# Reshaping a minibinder against a YhgA-like transposase

The starting design is a 63-residue helical minibinder that rests its second and third helices against a putative YhgA-like transposase from Bacillota.

Target: MGEKDITEKILEDHNDVFADIINGLVFAGEQKILAESLENTAVHSQYKADDEKVHELERDIAKYWKDGEVELAICGIENQSSVEKYMPFRVMEYDGTAYRSQLQKSRKEILPVMTIVLYYGTEHHWYAKKNIKALMKIPDGMEKYINDYKIQIFEVAWLTEEEIERFQSDFRIVANFFAQKRKNKACK

Starting binder: MSEKQKEMFEILKEESKKHGFSGVVLYFFFKYIEGNEKMTKEEFEEELEELIENHKEFKKEKQ

In silico complex, binder last:
Amino acid sequence: MGEKDITEKILEDHNDVFADIINGLVFAGEQKILAESLENTAVHSQYKADDEKVHELERDIAKYWKDGEVELAICGIENQSSVEKYMPFRVMEYDGTAYRSQLQKSRKEILPVMTIVLYYGTEHHWYAKKNIKALMKIPDGMEKYINDYKIQIFEVAWLTEEEIERFQSDFRIVANFFAQKRKNKACK
Amino acid sequence: MSEKQKEMFEILKEESKKHGFSGVVLYFFFKYIEGNEKMTKEEFEEELEELIENHKEFKKEKQ
């Protein structure tokens, strides 16, 4: 538990890597987010479980993106080594918590929340559904009244060489490793 | 974290010092191991060797 906490803080403490991931994947390598423009979030979700204890629901990492005094968005990164069937529900909950936190602070403007999922698997593509409606059976007549929630998956091992070269931080080493591992398995 | 995963993490930390991995590389590889609870020690050692080789190639290109 303490060792896990220490390693999770590394990405929290490296705004340059966080910015690089978003710039490379979302902004096609354009240096839109500056490392100094990111600020860590301090809010954790809490809920009661069946044992009546308060539990924290922790996402991997989320940061405010700011331009001077102006807040523009909340950006989140979730890291997955394996396919998670119900990932759209998890992302929806994480984003909902970020929105609820803003409402509790009586803000005049609600910031958009963007969460991306980085998938590091090398054996196969992300094969699970990427939206909540695809994961449920909807009774006749209810379809147009049930809202959907779609998530963004980036498959790191299938990034092209051009896409990997867009990264300017040590994340390029990470991306290259998974891409080469995928290529080696394909040759075998 | 299982006892097997703790052992793998300690080996990764030692190899990181030997080969000069940044904390960022450590973090992502640890998350990879953590998400693969069924990984055998043999598989871990193979994955680690590939990481070491990839890191060496990247450092050569930066020269």

Binder residues Phe28, Phe29, Tyr32, Leu51, His55 and Phe58 cover a largely hydrophobic stretch from the target's Phe171 to Phe178. Nearby, binder Glu47 and Glu50 form salt bridges with target Lys181.

All structures and effects on binding here are computed, not measured. Each design modifies the parent sequence, the best so far.

## Lysine 31 to glycine

Problem: Binder Lys31 only grazes target Ser81. What's the verdict on glycine?

Solution: Neutral, with predicted binding unchanged. The binder shifts position and Gly31 brushes target Glu3. The lysine probably contributes little.

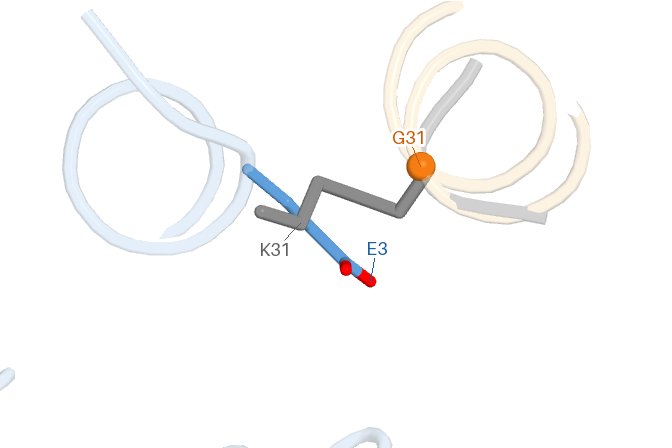
Lysine 31 to glycine near target Glu3, with the old binder overlaid on the new pose (old side chain gray, new orange, target residues blue). In every panel, a dashed line is a polar contact in that particular model; some don't hold up in repeat predictions, and the text doesn't count them.

## Phenylalanine 9 to tryptophan, phenylalanine 58 to leucine

Problem: Binder Phe9 skims target Glu3, while Phe58 lies against target Arg172 and Ile173. Do these substitutions tighten or loosen the modelled complex?

Solution: Neither. Trp9 finds no lasting partner, and Leu58 meets target Ile173 and Asn176, suggesting that a smaller hydrophobic residue can serve here.

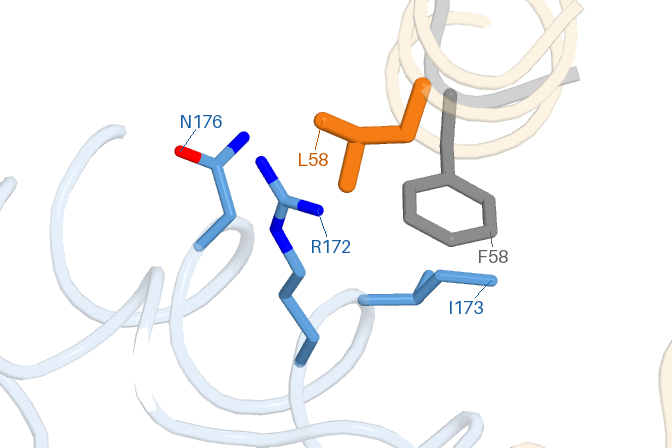
Phenylalanine 58 to leucine, with target Arg172, Ile173 and Asn176.

## Lysine 31 to arginine, glutamate 47 to aspartate

Problem: Binder Lys31 grazes target Ser81, and Glu47 pairs with target Lys181. Do arginine and aspartate improve on the parent's affinity?

Solution: Yes, predicted affinity is better, and this becomes the parent sequence. Arg31 lightly touches target Asn79, Gln80 and Ser81. The shorter Asp47 keeps the salt bridge and also nestles against target Phe177. This design alone cannot apportion the credit.

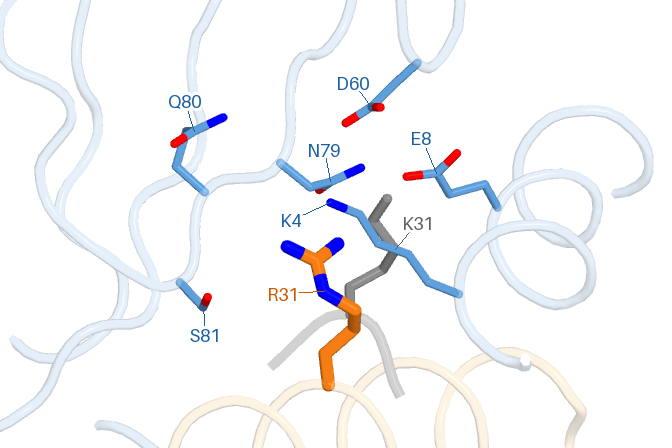
Lysine 31 to arginine, with target Asn79, Gln80 and Ser81.

## Lysine 13 to leucine

Problem: Binder Lys13 forms a salt bridge with target Glu3. How does leucine fare?

Solution: Predicted binding is unchanged. Leu13 loses touch with the target, so this peripheral charge pair seems dispensable.

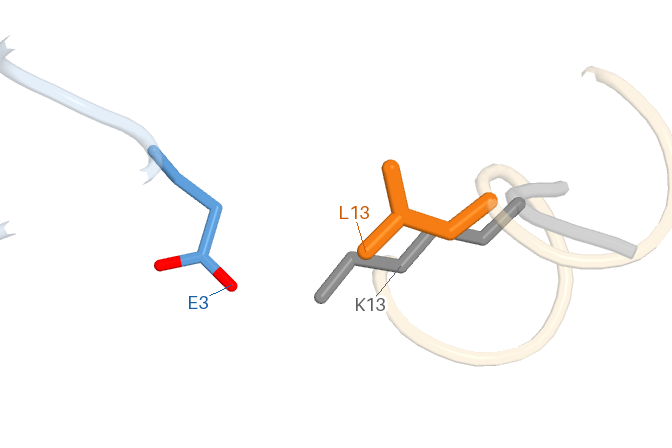
Lysine 13 to leucine, with target Glu3.

## Leucine 51 to aspartate

Problem: Binder Leu51 presses on target Phe177. Does aspartate tighten or loosen the modelled complex?

Solution: It loosens it greatly, and the model cannot place the binder reliably. Burying a charge against an aromatic ring is the likely cost.

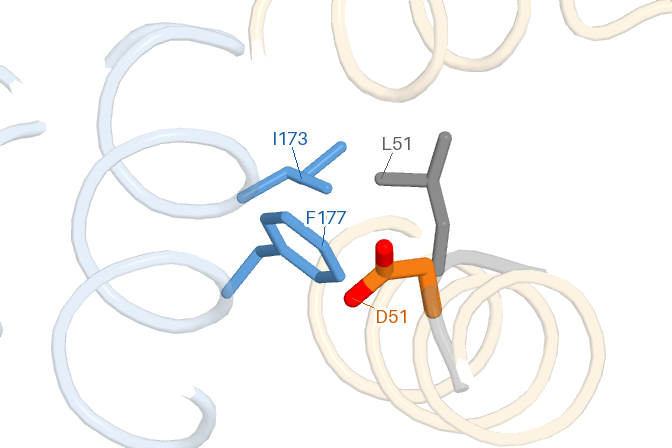
Leucine 51 to aspartate, overlaid on the earlier pose, with target Ile173 and Phe177.

## Phenylalanine 30 to proline

Problem: Binder Phe30 just reaches target Glu3 and Thr7. Does proline give better affinity?

Solution: No, predicted affinity is poorer. Pro30 makes no stable contact, and hydrogen bonds to target Asn176 and Asn184 disappear elsewhere. Proline lacks a backbone NH and probably distorts the second helix.

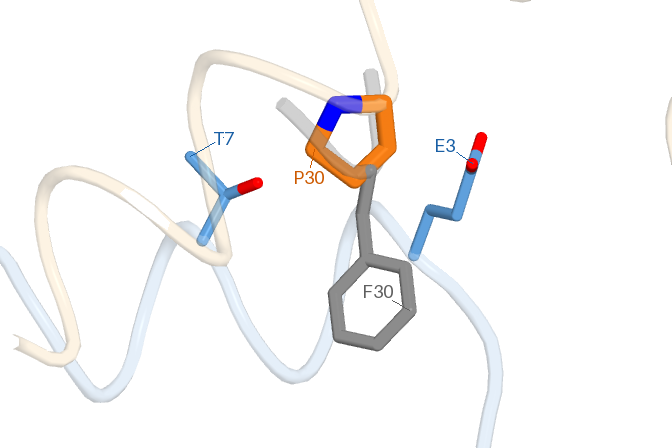
Phenylalanine 30 to proline, with target Glu3 and Thr7.

## Phenylalanine 28 to histidine, tyrosine 32 to glutamine

Problem: Binder Phe28 sits against target Tyr120, Phe171 and Val174. Binder Tyr32 covers target Phe177 and Phe178 and hydrogen-bonds to Lys181. What's the verdict on replacing both?

Solution: Unfavourable, with weaker predicted binding. His28 keeps those neighbours and adds a hydrogen bond to Tyr120, while Gln32 retains only Phe178. Losing the tyrosine ring may be responsible, though neither substitution is isolated.

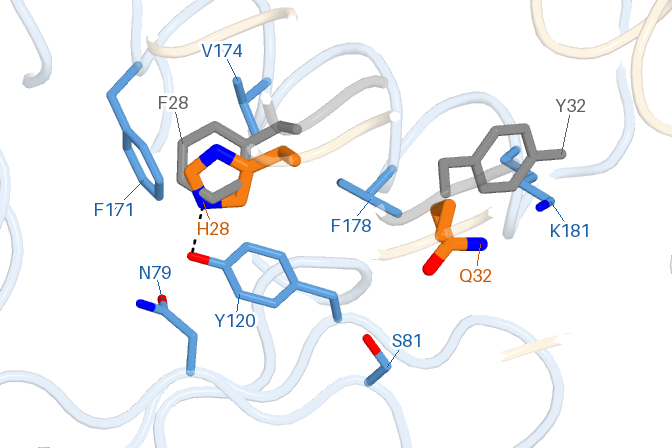
Phenylalanine 28 to histidine and tyrosine 32 to glutamine, with target residues including Tyr120, Phe178 and Lys181.

## Phenylalanine 29 to aspartate, aspartate 47 to glutamate

Problem: Binder Phe29 and Asp47 both lean on target Phe177, and Asp47 pairs with target Lys181. Does this combination tighten or loosen the modelled complex?

Solution: It loosens it. Asp29 hardly reaches Phe177, and Glu47 keeps only the salt bridge. Both withdraw packing from the same ring, so either could contribute.

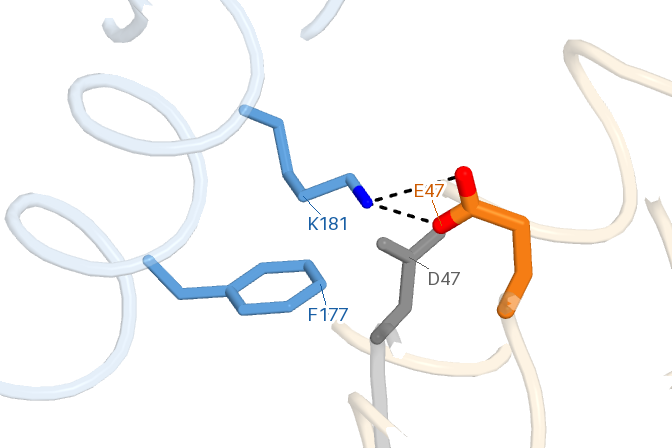
Aspartate 47 to glutamate, with target Phe177 and Lys181.

## Phenylalanine 29 to serine

Problem: The parent's Phe29 rests on target Phe177. Does serine give better affinity?

Solution: No, the model predicts poorer affinity. Ser29 falls out of contact. With no charge added and nothing else substituted, the missing hydrophobic bulk is the likely cause.

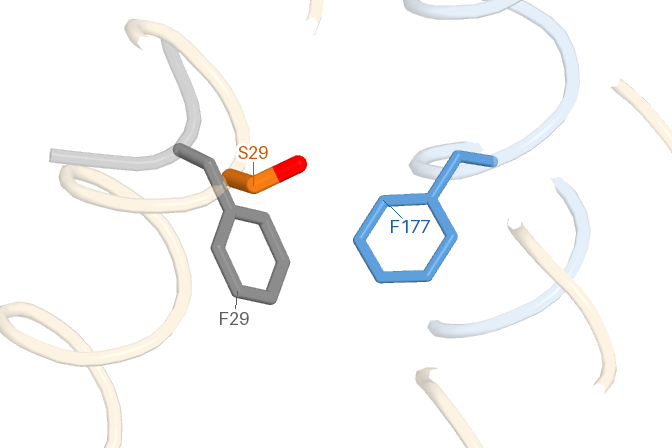
Phenylalanine 29 to serine, with target Phe177.

## Glutamate 61 to leucine, lysine 62 to histidine

Problem: Binder Glu61 pairs with target Arg172, and Lys62 hydrogen-bonds to the backbone of target Gln168. What's the verdict on changing both?

Solution: Neutral in the model. Leu61 gives up the salt bridge, while His62 hydrogen-bonds to Arg172. The changes may offset each other, or this end may matter little.

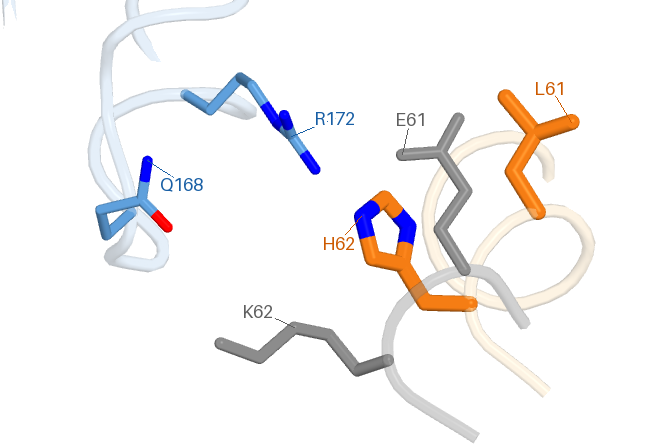
Glutamate 61 to leucine and lysine 62 to histidine, with target Gln168 and Arg172.

## Phenylalanine 29 to alanine, phenylalanine 58 to leucine

Problem: Binder Phe29 meets target Phe177, while Phe58 spans target Ser169, Asp170, Arg172 and Ile173. Do smaller side chains tighten or loosen the modelled complex?

Solution: They loosen it. Ala29 loses contact and Leu58 keeps only Ile173. Position 29 is the likelier cause, since serine there also hurts and Leu58 is tolerated in an earlier design.

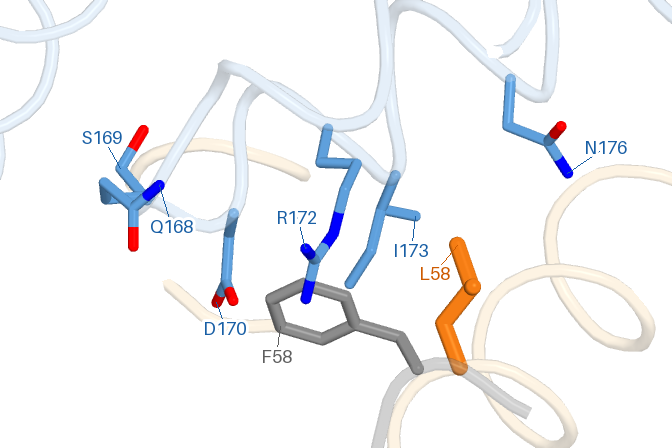
Phenylalanine 58 to leucine, with target Ser169, Asp170, Arg172 and Ile173.

## Glutamate 34 to aspartate, lysine 62 to arginine

Problem: Binder Glu34 has no regular target partner, and Lys62 bonds to the backbone of target Gln168. Do these substitutions give better affinity?

Solution: No, predicted affinity is about equal. Asp34 stays uninvolved, and Arg62 preserves the hydrogen bond, though near the similarly charged target Arg172. The chemistry changes little.

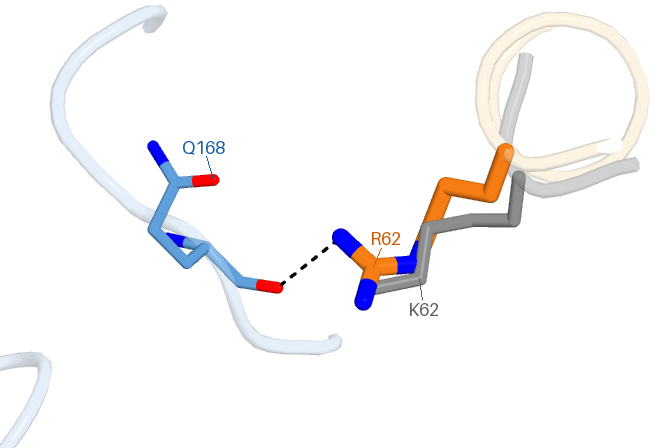
Lysine 62 to arginine, with target Gln168.

## Arginine 31 to lysine

Problem: Binder Arg31 brushes target Asn79, Gln80 and Ser81. What's the verdict on restoring lysine?

Solution: Neutral, with predicted binding unchanged although Lys31 makes no lasting contact. This points to Asp47 as the main source of the earlier gain.

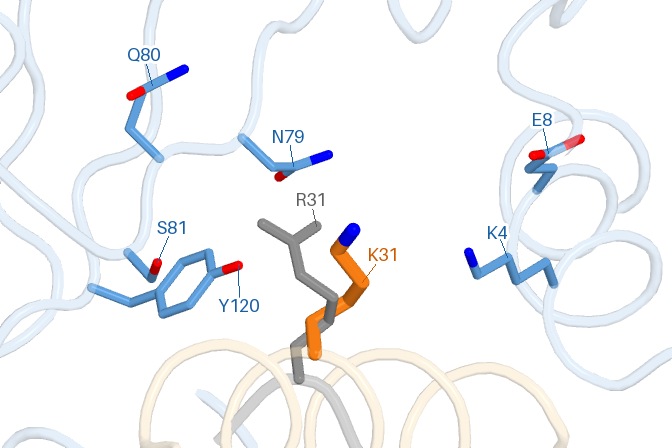
Arginine 31 to lysine, with target Asn79, Gln80 and Ser81.

## Asparagine 54 to phenylalanine

Problem: Binder Asn54 hydrogen-bonds to target Asn176. Does phenylalanine tighten or loosen the modelled complex?

Solution: It tightens it greatly, and this becomes the parent sequence. Phe54 lies across target Asn176, Phe177 and Gln180. Burying that broad surface probably outweighs a hydrogen bond that must compete with water.

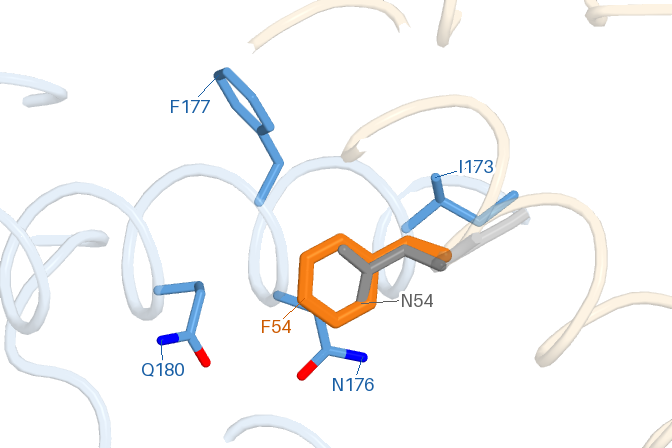
Asparagine 54 to phenylalanine, with target Asn176, Phe177 and Gln180.

## Phenylalanine 28 to glutamine

Problem: Binder Phe28 now contacts target Asn79, Tyr120, Phe171 and Val174. Does glutamine give better affinity?

Solution: Yes, predicted affinity is better, and the substitution is carried forward. Gln28 hydrogen-bonds to Asn79 and Tyr120 while still touching Val174, and binder Arg31 gains a hydrogen bond to target Ser81. The amide seems to satisfy polar groups that phenylalanine cannot. Histidine also bonded to Tyr120, but the accompanying loss of binder Tyr32 may have masked any benefit.

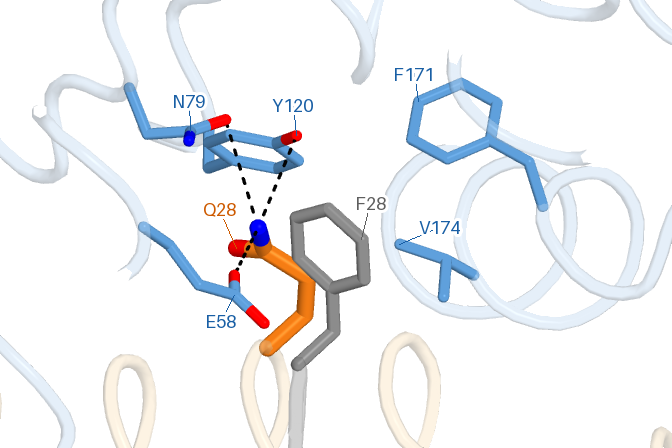
Phenylalanine 28 to glutamine, with target Asn79, Tyr120, Phe171 and Val174.

## Histidine 55 to asparagine

Problem: Binder His55 rests against target Ile173. How does asparagine fare?

Solution: Predicted binding is unchanged. Asn55 keeps that contact, so a ring appears unnecessary here.

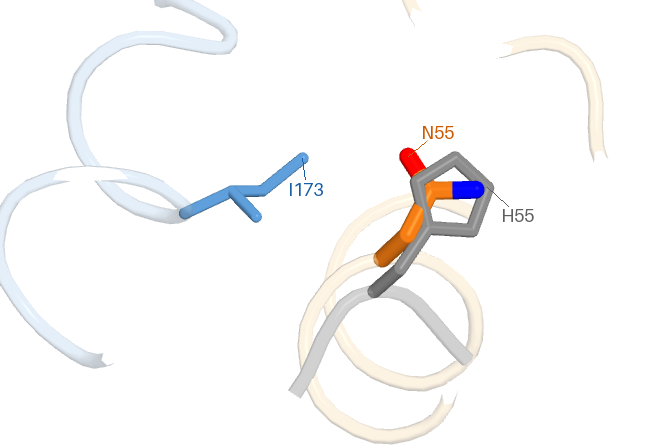
Histidine 55 to asparagine, with target Ile173.

## What this target wants

The best design combines Gln28, Arg31, Asp47 and Phe54. Its interface is modelled with confidence, and its predicted binding is far better than the starting design's.

Final binder: MSEKQKEMFEILKEESKKHGFSGVVLYQFFRYIEGNEKMTKEEFEEDLEELIEFHKEFKKEKQ

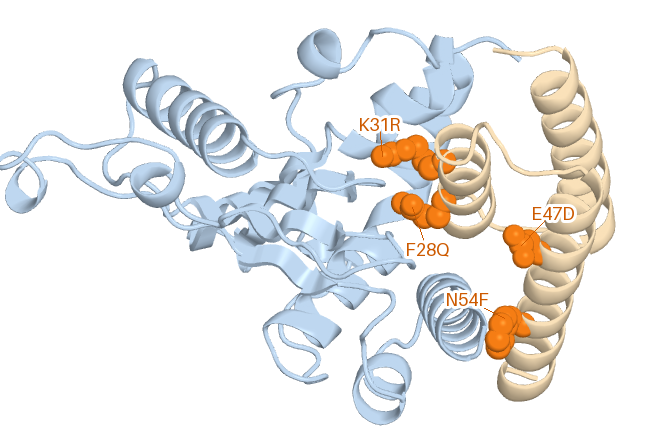
The final complex, with the target pale blue, the binder pale orange and the substituted side chains as orange spheres.

Above all, the predictions favor surrounding target Phe177 with large hydrophobic side chains: binder Phe29, Leu51 and Phe54, probably helped by Tyr32. At binder position 47 they favor a short acidic residue that touches this ring while pairing with target Lys181. At position 28 they favor glutamine, whose amide can reach target Asn79 and Tyr120.

Binder positions 55 and 58 cover target Ile173 and appear to accept somewhat smaller residues. Positions 9, 13, 31, 34, 61 and 62 tolerate the substitutions tried, even where a salt bridge is lost. The changes to avoid, according to the model, are a charge at binder position 51, a small or polar residue at 29, and proline at 30 within the second helix.